Interviewer: What surface does this minibinder cover on its target, a carrier domain-containing protein from Actinomycetota?

The target sequence is: MTDQDKTLAVITQFLTRADKSTDDVSPTTGLYGDGLELDSLEAAELSAMLEDEFGNDPFSSGDELPQTVGDILAFYEVAAPA

The starting 70-residue binder is: SPEARRLLRVLEKALRFLPEKFGPAVPERRYRRVQRRLRVARRAPDERVLESIKREFKRALAIAMRRASQ

Backbone model:
Amino acid sequence: MTDQDKTLAVITQFLTRADKSTDDVSPTTGLYGDGLELDSLEAAELSAMLEDEFGNDPFSSGDELPQTVGDILAFYEVAAPA
Amino acid sequence: SPEARRLLRVLEKALRFLPEKFGPAVPERRYRRVQRRLRVARRAPDERVLESIKREFKRALAIAMRRASQ
Repeated sequence: MTDQDKTLAVITQFLTRADKSTDDVSPTTGLYGDGLELDSLEAAELSAMLEDEFGNDPFSSGDELPQTVGDILAFYEVAAPA
Repeated sequence: SPEARRLLRVLEKALRFLPEKFGPAVPERRYRRVQRRLRVARRAPDERVLESIKREFKRALAIAMRRASQ
């Protein structure tokens, strides 16, 4: 599996646990508001799942919070070699 | 016990994210109380105590969201 495939699998697993639809997941899908509608607690749950899988996550990086699914994918595409 | 430890980590992350997203909309006294309770709970993670802290956090979150939407 590619890193993108692994990341999408974690996001899908999170959405399933949260009783949210997995049908509209794309790089442009927003994490909050009109998209996945994550609140701060749900974002923390996703952050924890990503950290479990990869050892880091974009929510805890100290940079800006990711806004879309694509922001999460990009984080691992650039940071994964490190 | 694993469920309690996971909930503890989730709440610790959520406390970090709340002020980053909501800034001055965060109800400061409620936020600091949740921080304090969580710090104490960390020493002996208990699922019932952590669920109580989670409910307090959700109240602080609801206030922050309401203030931010004005």

Designer: It covers a helical stretch from target S40 to D52, where L41, A44 and A48 offer nonpolar surface among acidic residues, along with neighboring loops. The binder's first and third helices face this site. All structures and binding effects here are computed predictions, not experimental measurements.

Interviewer: Taking the start as the baseline, what do the binder replacements F17K and K54M do?

Designer: F17, in the first helix, rests against target A43, A44, S47 and F59; K54, in the third, meets target L41. Predicted binding is essentially unchanged, so the baseline stays. K17 only grazes the target and M54 keeps the L41 contact. New packing by binder K21, F22 and L61 may offset the missing ring.

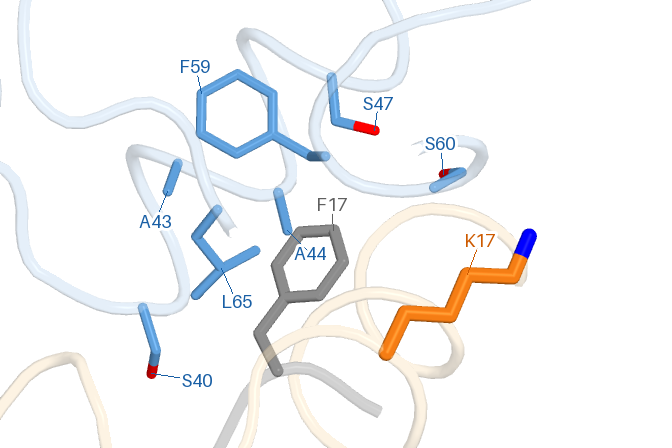
F17K is shown with the old side chain gray, the new one orange, and target residues including A44, F59 and L65 blue. Only one of the repeated predictions is pictured each time, with dashes for its possible hydrogen bonds; the description keeps to bonds found in a majority of the models.

Interviewer: What about F22Y with F57Y?

Designer: F22, in the first helix, brushes target S40, and F57, in the third, brushes S40 and L41. The pair gives a predicted gain and becomes the baseline. Y57 hydrogen-bonds to S40 and lies against L41, while Y22 only skims target D39 and S40. Tyrosine plausibly suits this mixed polar and nonpolar spot, though neither replacement is isolated.

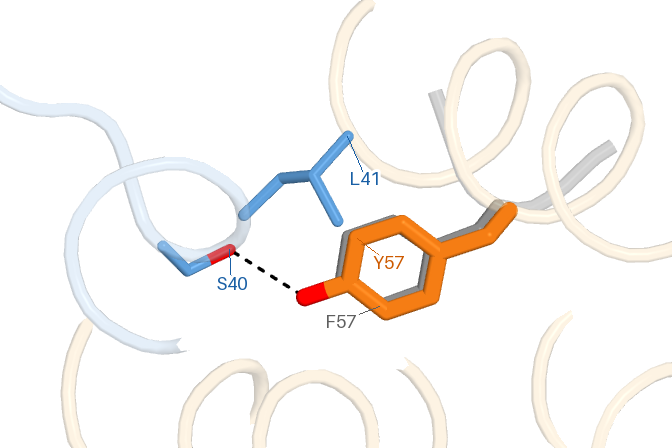
F57Y appears beside target S40 and L41.

Interviewer: And A60L?

Designer: A60, in the third helix, has no lasting target contact. The prediction hardly moves, and alanine stays. Leucine does not engage the target either.

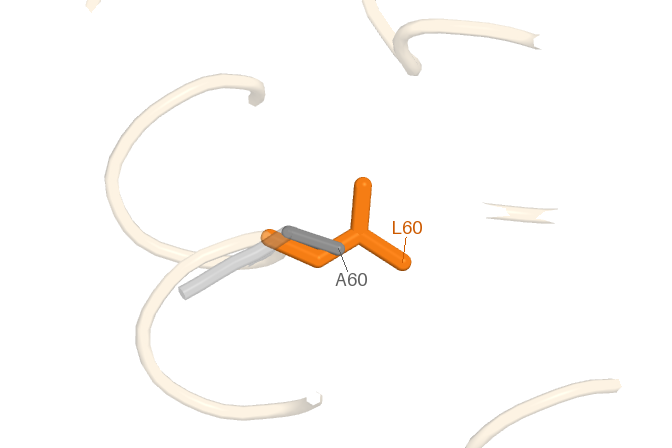
A60L is shown with no target residue close enough to draw.

Interviewer: How does the variant with K13Q and E20L fare?

Designer: In the first helix, K13 lies along target A44, S47 and A48, hydrogen-bonds to S47 and S60, and forms salt bridges with E51 and D57. Binder E20 grazes target L65. The variant is predicted to destabilize the complex. Glutamine keeps the hydrogen bonds but loses the salt bridges and some packing, a likely cost, although E20L may contribute.

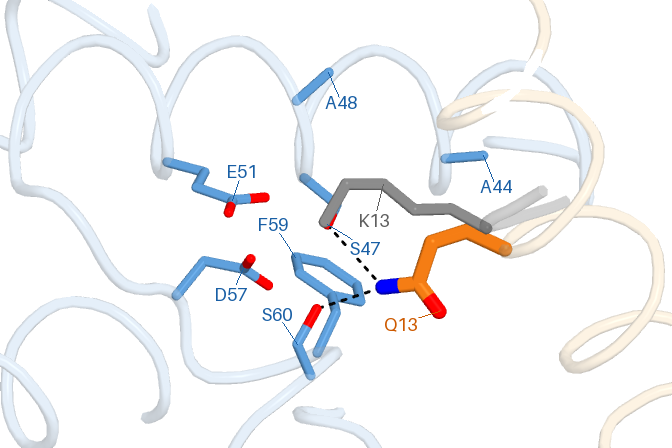
K13Q appears with target S47, E51, D57 and S60.

Interviewer: What happens with K21M?

Designer: K21, in the first helix, makes only glancing contact with target Y32 and L38. The predicted gain is large, and M21 joins the baseline. Methionine settles against target Y32, D39, S40 and L65, while binder R16 gains contact with target S60. A flexible, uncharged chain probably fits between the aromatic ring and the leucine without the cost of burying a charge.

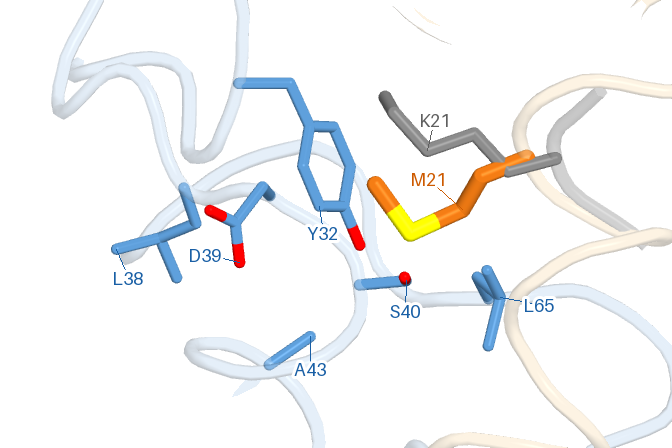
K21M is shown among target Y32, D39, S40 and L65.

Interviewer: What about K54Y with Y57S?

Designer: K54 now just brushes target L41, while Y57 covers it and bonds to target S40. The result is a large predicted loss. Y54 leans on L41, but S57 no longer engages the target, suggesting that a ring at 54 cannot substitute for one at 57.

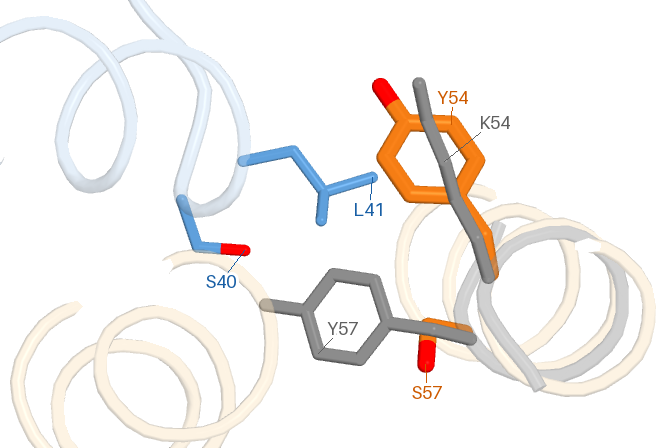
Y57S and K54Y appear near target S40 and L41.

Interviewer: And A14T with M21N?

Designer: A14, in the first helix, touches target L41, and M21 occupies the target's Y32 and L65 patch. This pair is predicted to destabilize the complex greatly. T14 hydrogen-bonds to the target backbone at S40 and L41, and N21 bonds to S40, but methionine's packing and binder Y57's hydrogen bond disappear. The new polar contacts apparently cannot repay those losses.

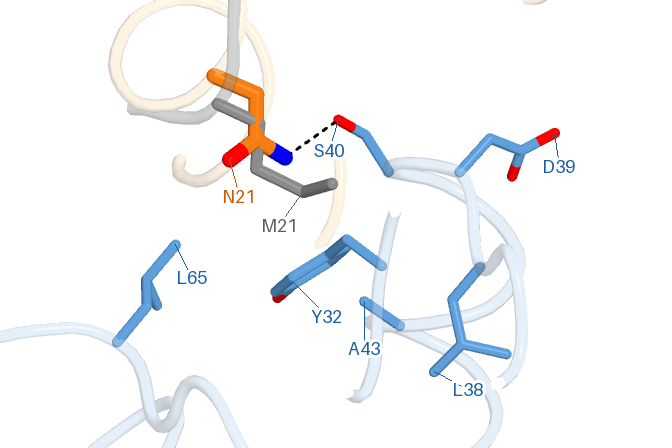
M21N is shown with target Y32, S40 and L65.

Interviewer: What does L61A do?

Designer: L61, in the third helix, rests on target D39. Shortening it brings a predicted loss. Alanine merely skims target S40, so leucine's reach probably matters.

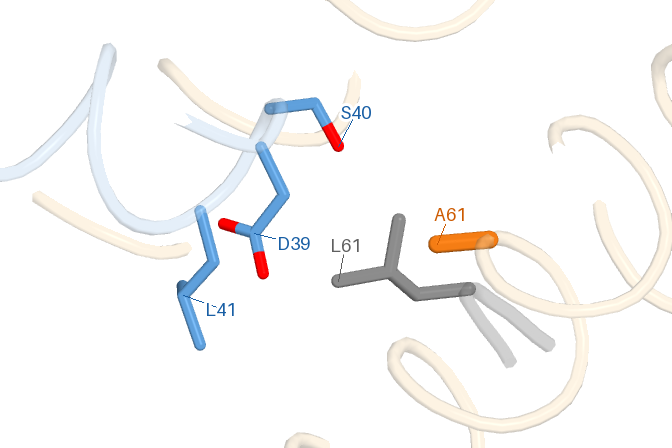
L61A appears beside target D39, S40 and L41.

Interviewer: How about K13I with K54I?

Designer: K13 pairs with target E51 and D57 and bonds to S47 and S60; K54 grazes target L41. A large predicted loss follows. I13 preserves the packing but none of the polar bonds, I54 loses touch, and binder R6 and R9 lose salt bridges. Nonpolar contact alone seems insufficient at 13, though both replacements may count.

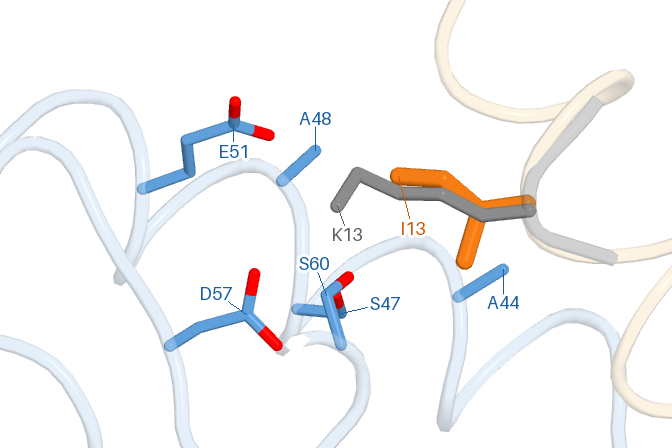
K13I is shown with target A44, S47, A48, E51 and D57.

Interviewer: And A44E, at the binder's own position 44?

Designer: That alanine sits in a loop with no sustained target contact. Predicted stability is about level, and the baseline stands. Glutamate likewise finds no partner on the target.

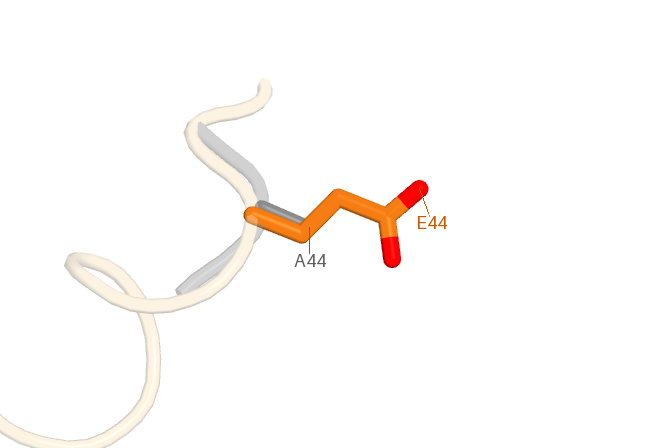
Binder A44E is shown with no target residue in drawing range.

Interviewer: What comes of V10F?

Designer: V10, in the first helix, sits against target A44 and E45. Phenylalanine is predicted to destabilize the complex strongly. It also reaches target L41, but binder A14 loses its contact there, and binder R6 loses its bridge to E45. The ring may crowd a closely fitted region.

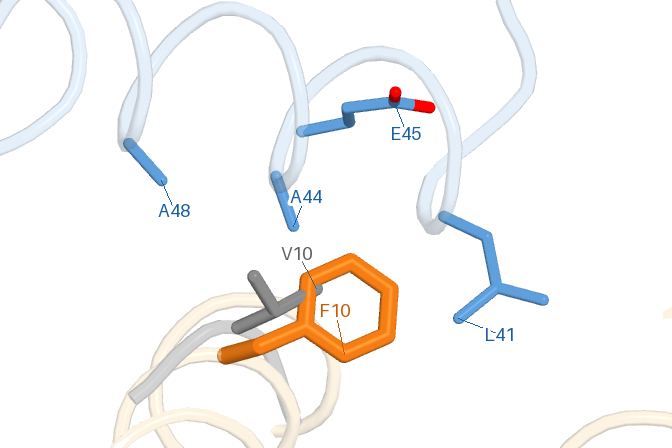
V10F appears against target L41, A44, E45 and A48.

Interviewer: What about F17V with L61Y?

Designer: F17 spans target A43, A44, S47, F59 and now L65, while L61 meets target D39. The predicted loss is large. Valine retains only L65, and Y61 contacts target D39 and S40. Lost packing may contribute, but the F17K variant tolerates losing the ring, so extra bulk at 61 could also be responsible.

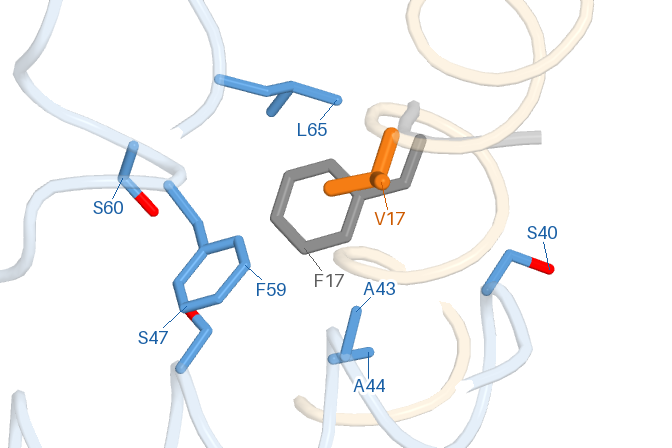
F17V is shown with target A43, A44, F59 and L65.

Interviewer: And R9Y?

Designer: R9, in the first helix, forms salt bridges with target E51 and D52. This replacement gives a predicted loss. Tyrosine touches target A48 and hydrogen-bonds to E51, but a neutral side chain probably complements these acids less well.

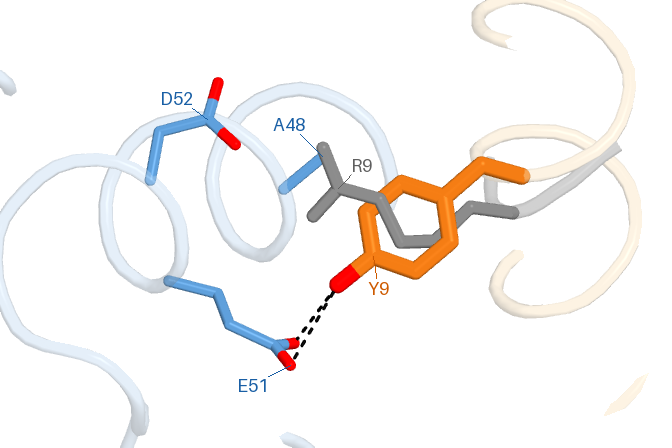
R9Y appears beside target A48, E51 and D52.

Interviewer: How do K13N and F17I fare together?

Designer: Both original residues lie over target A44 and S47, with K13 extending to E51 and D57. The variant is predicted to destabilize the complex substantially. I17 keeps broad packing, whereas N13 retains A44 and its bond to S47 but no salt bridges. That points toward the missing lysine without isolating it.

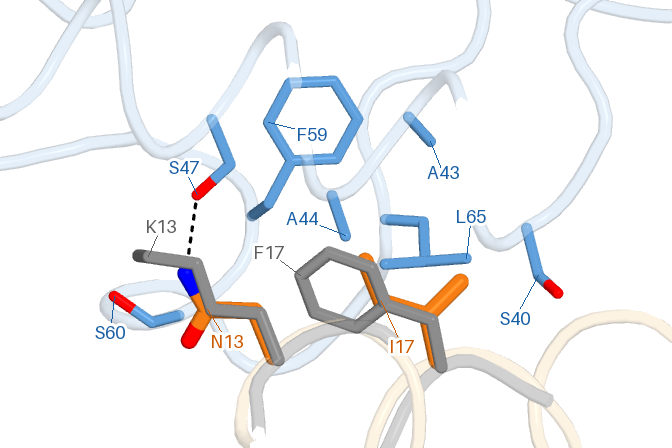
F17I and K13N are shown with target A44, S47, F59 and L65.

Interviewer: What about L18I with Y22F?

Designer: Both first-helix residues lightly touch target S40, and Y22 also skims target D39. There is a large predicted loss. I18 still grazes S40, and F22 has no persistent contact. Such small contact changes do not explain the result.

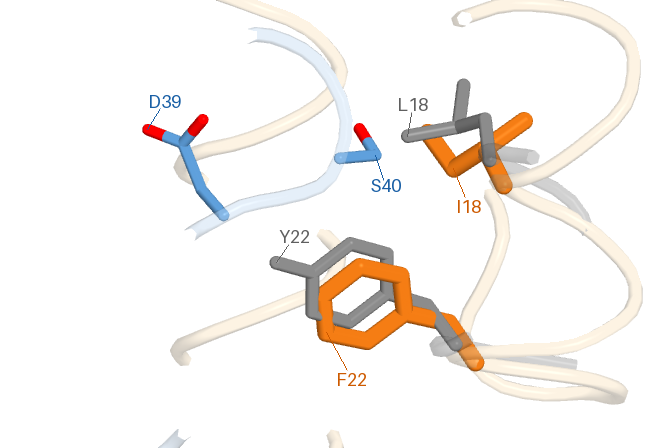
Y22F and L18I appear near target D39 and S40.

Interviewer: And K54Y with Y57E?

Designer: K54 brushes target L41, and Y57 engages both L41 and S40. The pair produces a large predicted loss. Y54 gains packing against L41 and a hydrogen bond to target E45, but E57 scarcely reaches L41. Losing Y57 is a plausible cause, though K54Y accompanies both of its removals.

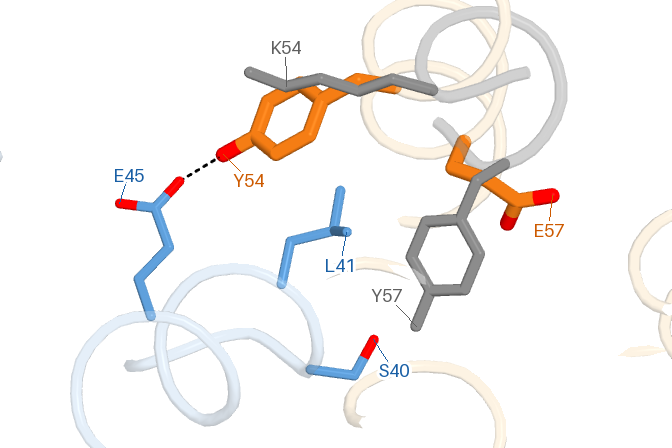
K54Y and Y57E are shown with target S40, L41 and E45.

Interviewer: What does Y22W do?

Designer: Y22 sits at the fringe of target D39 and S40. Tryptophan is predicted to destabilize the complex. It only grazes S40, while binder M21 loses target L65 and binder R16 loses packing against target S60. The larger ring may unsettle its neighbors.

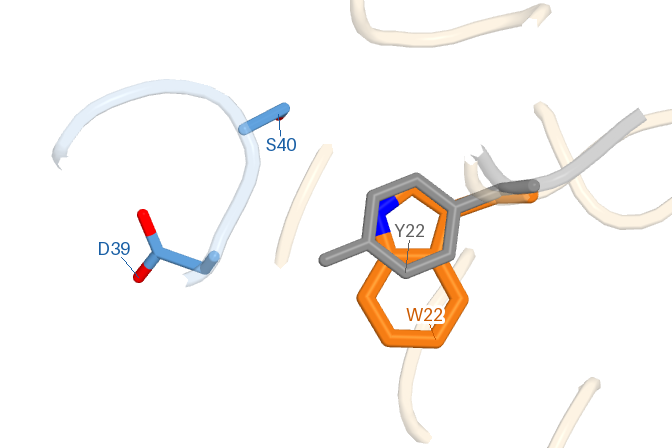
Y22W appears beside target D39 and S40.

Interviewer: Which variant ranks best overall?

Designer: The one carrying K21M, F22Y and F57Y, with a large predicted gain over the start and a confidently modelled interface. Its sequence is: SPEARRLLRVLEKALRFLPEMYGPAVPERRYRRVQRRLRVARRAPDERVLESIKREYKRALAIAMRRASQ

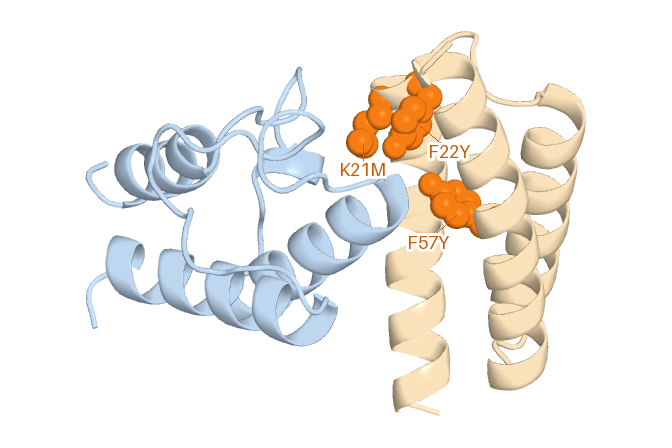
The whole complex shows the target pale blue, the binder pale orange, and M21, Y22 and Y57 as orange spheres.

Interviewer: So what does this target want from a binder?

Designer: The predictions favor long, positive side chains at binder positions 9 and 13, facing target E51, D52 and D57, and methionine at 21 against target Y32 and L65. They favor tyrosine at 57 over target S40 and L41, leucine at 61 against target D39, and compact valine at 10. Binder F17 packs broadly, though its necessity is unsettled, and Y22 is preferred despite little direct contact. They discourage neutralizing 9 or 13, making 21 polar, shortening 57 or 61, and enlarging 10 or 22.